Designing a minibinder against an MPN domain-containing protein

A phenylalanine sits amid leucines and other nonpolar side chains on a largely helical surface, with arginines and lysines nearby. This is the site on the target, an MPN domain-containing protein from Flavobacteriaceae. Structures and effects on binding all come from computer prediction, not measurement.

Target sequence: METNATTHDLMRPYEVTLHYKRPLFNTMKKISSSRDSSHLLKEFINPNILDVKEFFWTIFLSRANCVLGIATIGCGDVTGVMVNIREIFQLTLLFHATHIIVAHNHPSGKLTPSEKDQKITRKLQRGVALFDVKLLDHLILTSESYYSFSDNGIL

Starting binder, 66 residues: MELEEIFFIASDREELLQLAMSAVAQALEEDDDLEVEMERDDTTITLYFYDKDSDDVFKRITIRVR

Predicted complex (target, then binder):
């Protein structure tokens, strides 16, 4: 298949085709720990926003835990309600991801997950599992540290 | 309450997954107490929606490749 035939901007219901290209160096970032996830996200994120307001991100991963992409999903002072679950699912399909990691920040610096944080995590976990996708972790980021649901036994 | 049944036709397997994912995501966004179960084969996905405190399915969505 030629590289440009299936990537044009025209969207048709029956002919939308996902096509992507691995980096030129054939090097992909791999996640083996919550620390890797935190470092990747903090490299991606403008550090000046972490103390300003809440954002929500998703890391899309291959079965080998190689990073396929990162997306900003939501913004504002909301967990659960402002999280666009439909967008997470659409991007999961677009990237052919089999694993995902989600994250949000607490501008206050508090690392403890709220009840809303826990509810959205469970909703996402149950939802993606129907499609054989695993939610590996949920990170809470602050400018100085992070909290991992998985490391703390609640995921 | 009576069972609500909704049917969709998909043009191919990719659209089948897209419609199913959209339906699940919408349900999860709208209701904190909703449970979803799925049955599928190569041409059909059926989604069953029920309240987490009840065994009674109140909505069923069937999506089939033509």
């Amino acid at each position: 298949m030629e590289t440009n035939a299936t990537t044009h901007d025209l969207m048709r219901p029956y002919e939308v085709t996902l096509h992507y290209k691995r980096p030129l160096f054939n090097t992909m970032k791999k996640i083996s720990s919550s620390r890797d996830s935190s470092h990747l996200l903090k490299e991606f994120i403008n550090p000046n926003i972490l103390d300003v307001k809440e954002f929500f991100w998703t890391i899309f991963l291959s079965r080998a835990n190689c990073v396929l992409g990162i997306a900003t999903i939501g913004c504002g002072d909301v967990t659960g309600v402002m999280v666009n679950i439909r967008e997470i699912f659409q991007l999961t399909l677009l990237f052919h991801a089999t694993h995902i990691i989600v994250a949000h920040n607490h501008p206050s610096g508090k690392l403890t997950p709220s009840e809303k944080d826990q509810k959205i995590t469970r909703k996402l976990q149950r939802g993606v599992a129907l499609f054989d996708v695993k939610l590996l972790d949920h990170l809470i980021l602050t400018s100085e540290s992070y909290y991992s649901f998985s490391d703390n036994g609640i995921l | 309450m009576e069972l609500e049944e909704i049917f969709f036709i998909a043009s191919d397997r990719e659209e089948l997954l897209q419609l199913a994912m959209s339906a699940v995501a919408q349900a999860l966004e709208e209701d904190d107490d909703l449970e979803v179960e799925m049955e599928r084969d190569d041409t059909t996905i059926t989604l069953y929606f029920y309240d987490k405190d009840s065994d009674d399915v109140f909505k069923r969505i069937t999506i089939r490749v033509r």

The binder lays its first helix and second strand against target Phe89, Leu93, Leu130 and Phe131, while its acidic side chains meet target Arg86, Lys123 and Arg126. Each round edits the working design, the best binder so far, and is compared with it.

Is E14F predicted to help binding, hinder it, or neither? It helps. Binder Glu14, in the first helix, has no steady contact, whereas phenylalanine rests against target Leu93 and Leu94, and binder Leu17 now meets Leu93 too. The ring probably extends the nonpolar interface. E14F enters the working design.

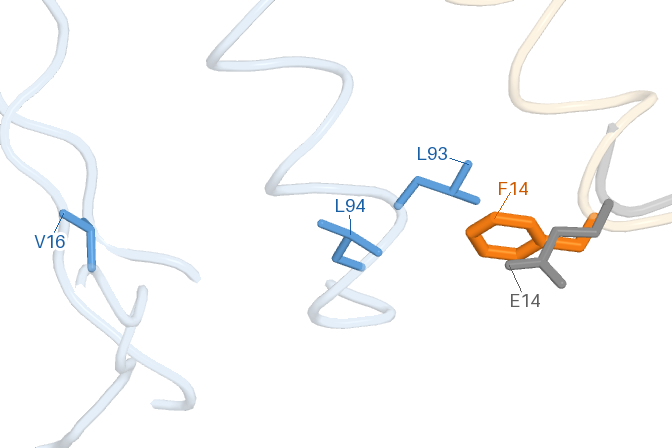
E14F beside target Val16, Leu93 and Leu94, with the old side chain gray, the new one orange and target residues blue. Throughout, dashed lines are the polar contacts of just the one model drawn; the text follows the consensus of the predictions, so the two can differ.

Does F14Y+A20E+M21R+E29D give better predicted affinity? No, far poorer, and the variant has no reliable placement. Charges replace binder Ala20 and Met21, which both lie against target Phe131, a likely cost. Position 14 also gains a hydroxyl and the hydrogen-bonding Glu29 is shortened, so blame cannot be assigned.

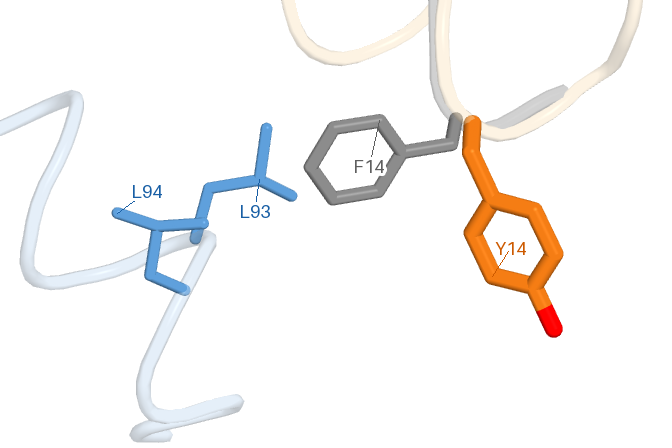
F14Y, overlaid on the earlier pose, near target Leu93 and Leu94.

Would you class M38L as affinity-enhancing, affinity-reducing or neutral? Neutral, as modelled. On the binder's second strand, leucine covers target Leu130 and Phe131 as methionine does, so either nonpolar chain seems adequate. The working design keeps Met38.

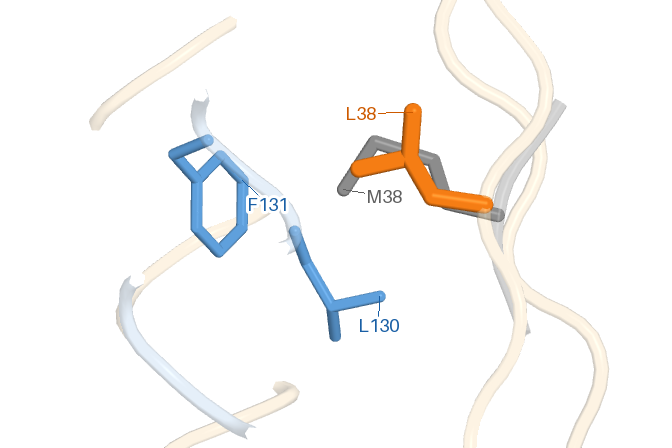
M38L beside target Leu130 and Phe131.

Say we build in M21D: gain, loss or no real change? A large predicted loss. Binder Met21 reaches from the helix to target Phe89, Leu93 and Phe131. Aspartate keeps the phenylalanines but loses Leu93, and burying its charge among aromatic rings is probably costly.

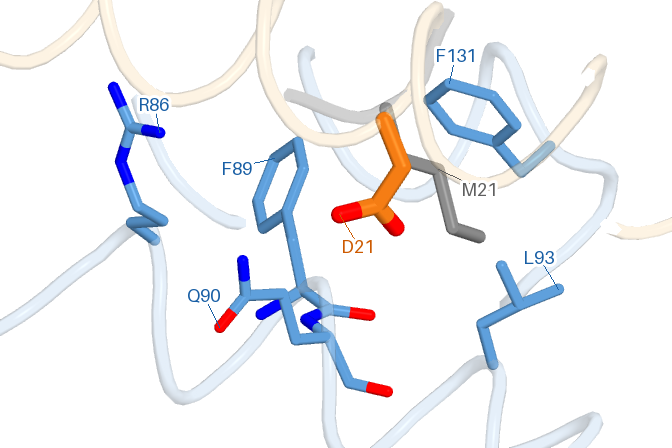
M21D among target Arg86, Phe89, Gln90, Leu93 and Phe131.

Will L17T let the binder engage more strongly? No, about as strongly, by prediction. Threonine touches target Leu93 just as leucine does, suggesting that this helix position tolerates a smaller, partly polar residue. The edit is set aside.

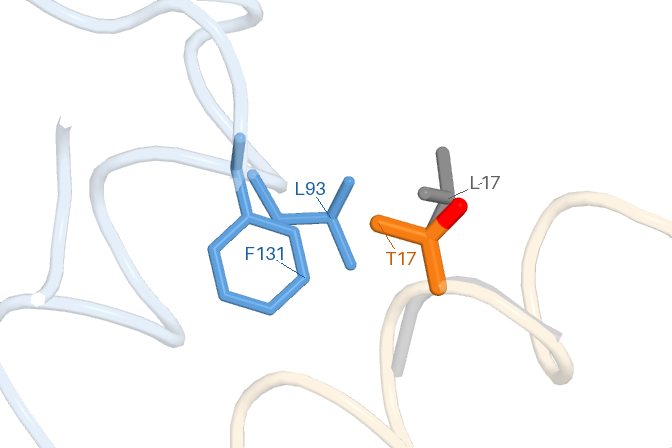
L17T near target Leu93 and Phe131.

What is the verdict on L17I+E29R+E35A+R40A? A major hindrance to predicted binding. Binder Ile17 still meets target Leu93, but Arg29 gives up glutamate's hydrogen bonding to the backbone of target Ile85 and Arg86 and only grazes Lys123. On the strand, Ala35 loses the salt bridge to target Arg126, and Ala40 drops marginal contacts. Removing acids beside a basic surface is a plausible cause, though no edit is isolated.

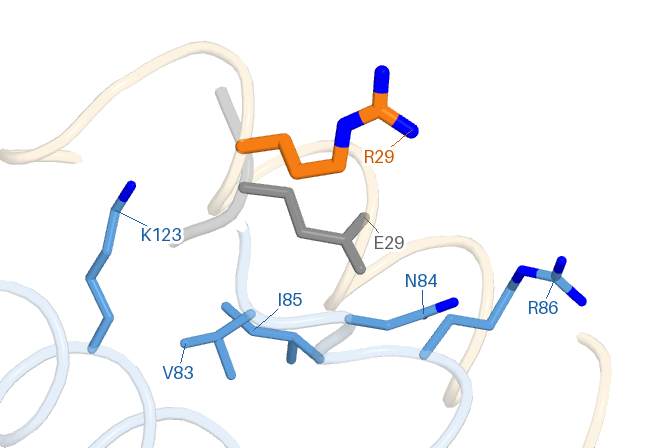
E29R with target Val83, Asn84, Ile85, Arg86 and Lys123.

Does L17T+Q18S+S22D+M38L improve on the working design's affinity? Yes, it is predicted to. In the binder's helix, Ser18 trades glutamine's contact with target Leu93 for hydrogen bonding to Gln90. Where Ser22 only brushes target Arg86, Asp22 lies against it, forms a salt bridge and also hydrogen-bonds to Gln90. Binder Thr17 touches Phe131 as well as Leu93, and Leu38 keeps methionine's partners. L17T and M38L are each neutral alone, which points toward the new polar contacts without proving it. All four edits are carried forward.

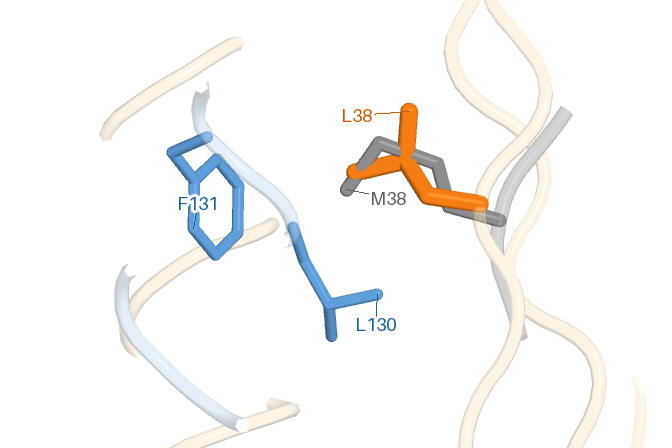
M38L against target Leu130 and Phe131.

How would you classify F14E+A20I+L28Q? Strongly affinity-reducing in the prediction, with no trustworthy binding geometry. Reverting binder Phe14 undoes a known gain, and isoleucine may crowd target Phe131 where Ala20 fits. Binder Leu28 hydrogen-bonds to target Lys123 through its backbone, which glutamine could also do, so that edit's share is unclear.

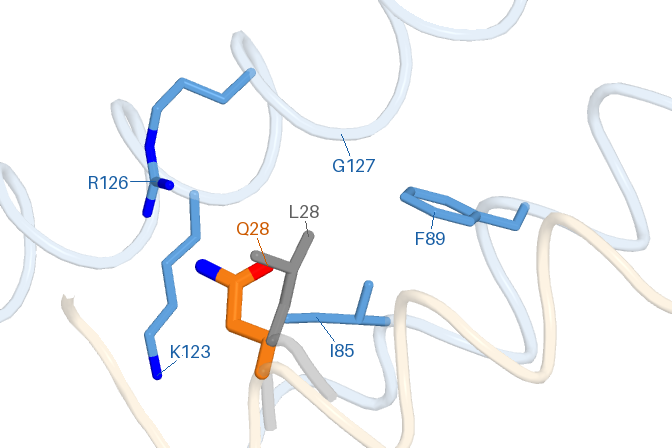
L28Q, overlaid on the earlier pose, near target Ile85, Phe89, Lys123, Arg126 and Gly127.

Suppose we make Q26L+L28D+E29L+L38F: gain, loss or little change? A heavy computed loss, leaving the binder's position uncertain. Binder Gln26 merely skims target Arg86, but leucine at 29 cannot replace glutamate's side-chain hydrogen bonds. Asp28 adds charge near the helix end, and Phe38 adds bulk against target Leu130 and Phe131. Any of these may contribute.

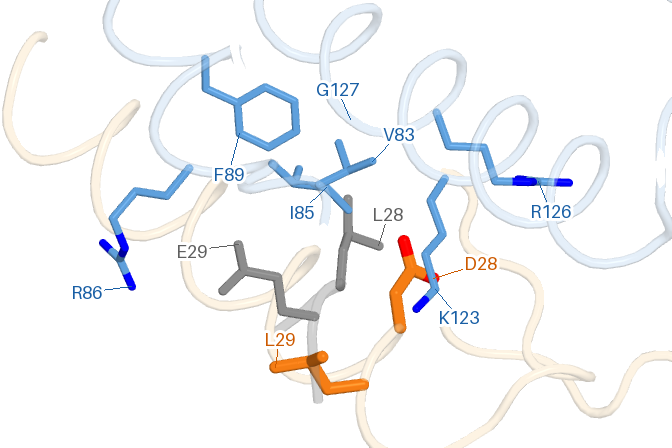
E29L and L28D with target Val83, Ile85, Arg86, Phe89, Lys123, Arg126 and Gly127.

Will F14Q+V24F+E29L+V36E tighten the binder's hold? No, the predicted hold is much weaker, and no dependable complex emerges. Binder Val24 nestles against target Phe89, Leu130 and Phe131, where a ring may not fit, and Glu36 puts charge where valine meets Leu130. The Phe14 ring and Glu29 carboxylate disappear too, so the causes cannot be separated.

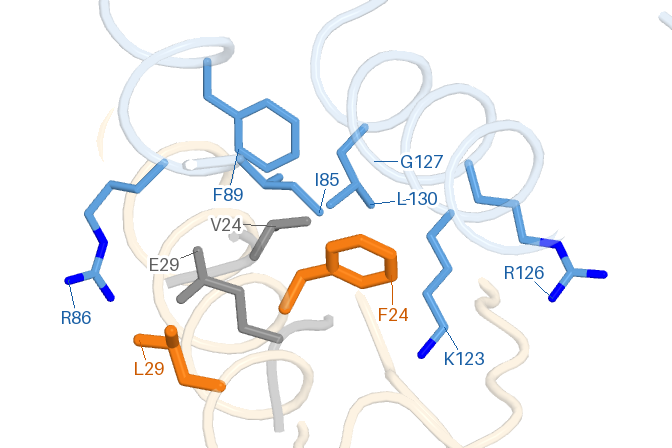
V24F and E29L with target Ile85, Arg86, Phe89, Lys123, Arg126, Gly127 and Leu130.

Is M21L a help, a hindrance or neither? A severe hindrance in the model, which no longer places the binder with confidence. Leucine is nonpolar, yet it fails here as aspartate does. The space between target Phe89, Leu93 and Phe131 seems to need methionine's long, flexible, unbranched shape as well as its hydrophobicity.

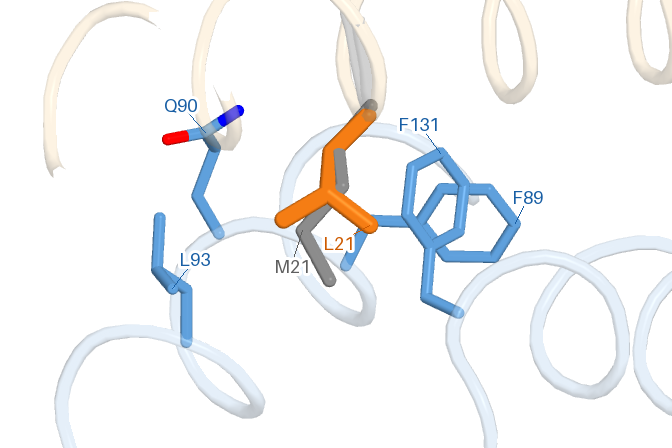
M21L, overlaid on the earlier pose, among target Phe89, Gln90, Leu93 and Phe131.

Does S18V+M21L+A25V+E29S offer better affinity? No, far poorer by prediction, with no settled arrangement. M21L is damaging enough alone, so little can be learned about the other helix edits. Val18 lacks the hydroxyl that serine offers target Gln90, Val25 enlarges an alanine lying against target Ile85, Arg86 and Phe89, and Ser29 lacks glutamate's reach.

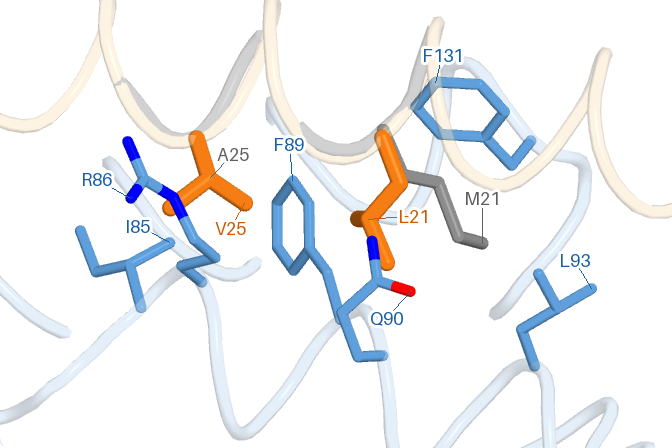
M21L and A25V, overlaid on the earlier pose, with target Ile85, Arg86, Phe89, Gln90, Leu93 and Phe131.

Is M21K+A25V+V36S affinity-enhancing, affinity-reducing or neutral? Sharply affinity-reducing, as computed, and the binding mode is unresolved. Lysine is long and unbranched but would carry charge into binder Met21's nonpolar niche. Val25 may crowd the target, and Ser36 offers target Leu130 less nonpolar surface than valine. Their separate effects are unknown.

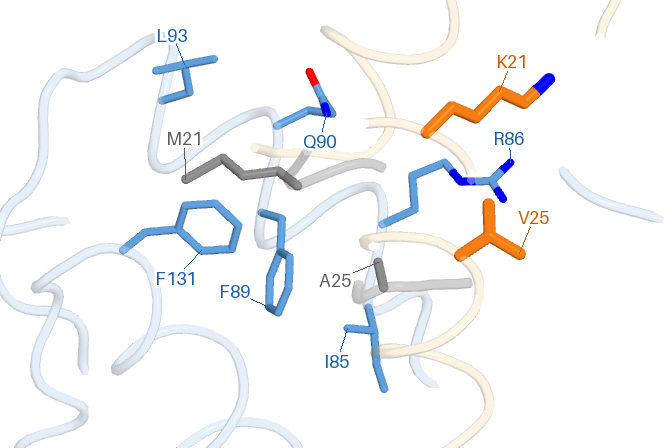
M21K and A25V, overlaid on the earlier pose, with target Ile85, Arg86, Phe89, Gln90, Leu93 and Phe131.

Say we introduce F14L+L28E+D32E: does binding rise, fall or hold? It is predicted to fall steeply, with no credible fit found. Binder position 14 loses its ring beside target Leu93 and Leu94, and position 28 becomes charged. Lengthening binder Asp32, in the loop after the helix, may disturb its salt bridges to target Lys119 and Lys123. Even mild-looking edits can prove costly as a group.

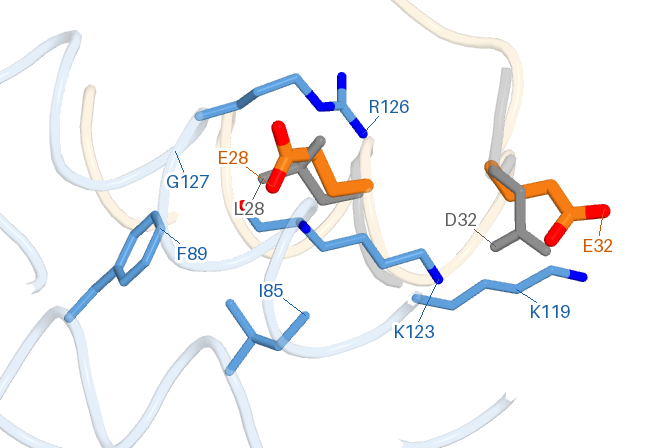
L28E and D32E, overlaid on the earlier pose, with target Ile85, Phe89, Lys119, Lys123, Arg126 and Gly127.

Will L34V+I61V+I63V make the binder engage more strongly? Yes, more strongly in the model. These positions, on the binder's second and fourth strands, have no steady target contact before or after, so contacts do not explain the gain. Valine suits strands and might subtly adjust the fold. All three edits join the working design.

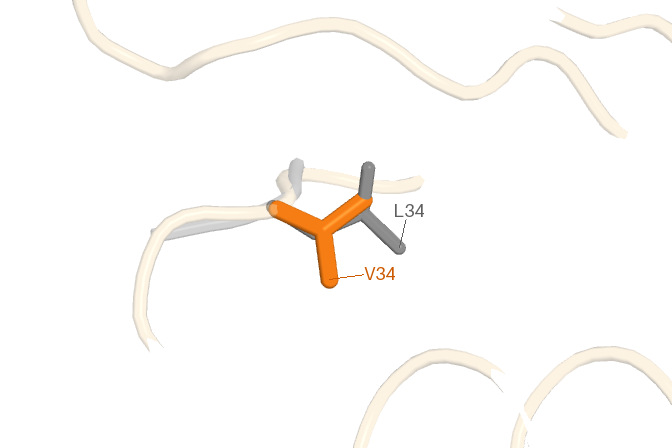
L34V, with no target residue close enough to be drawn.

Is D53G a help, a hindrance or neither? Neither, according to the prediction. Aspartate and glycine alike make no lasting target contact from this binder loop, which probably explains the indifference. The working design keeps Asp53.

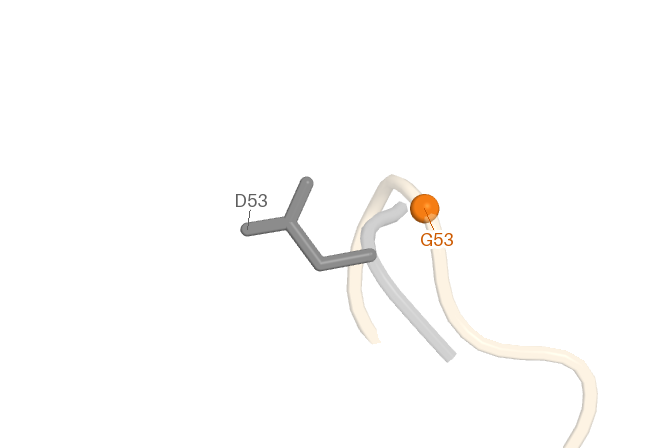
D53G, with no target residue near enough to be shown.

The best design overall combines E14F+L17T+Q18S+S22D+L34V+M38L+I61V+I63V. Its interface is modelled with confidence, and its predicted binding is far better than the starting binder's.

Final sequence: MELEEIFFIASDRFELTSLAMDAVAQALEEDDDVEVELERDDTTITLYFYDKDSDDVFKRVTVRVR

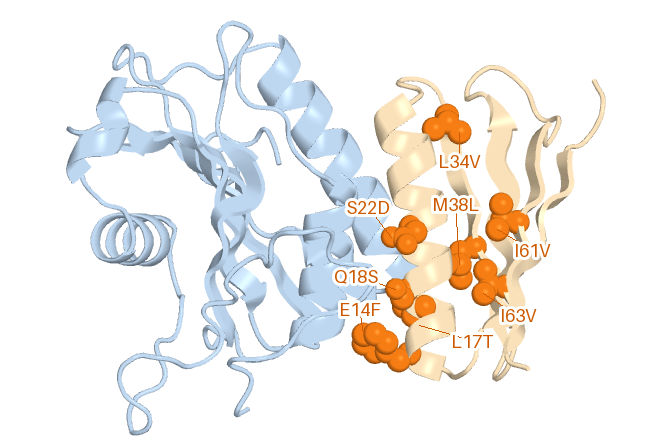
The final complex, with the target pale blue, the binder pale orange and side chains that differ from the start as orange spheres.

For this target, the predictions favor a closely fitted nonpolar center with acidic and polar edges. Binder Met21 is the clearest requirement, filling the space among target Phe89, Leu93 and Phe131. Around it sit small Ala20 and Ala25, compact Val24 and Val36, and leucine or methionine at 38. Phenylalanine at 14 extends the coverage by target Leu93, while 17 accepts leucine or threonine.

At the edges, the favored binder pairs Ser18 and Asp22 with target Gln90, Asp22 with Arg86, Glu29 with the backbone of Ile85 and Arg86, Asp32 with Lys119 and Lys123, and Glu35 with Arg126. The predictions argue most directly against replacing Met21 with aspartate or even leucine. On the weaker evidence of grouped edits, they also discourage adding charge or bulk to the center, making Leu28 polar, and removing the acids that face the target's basic rim.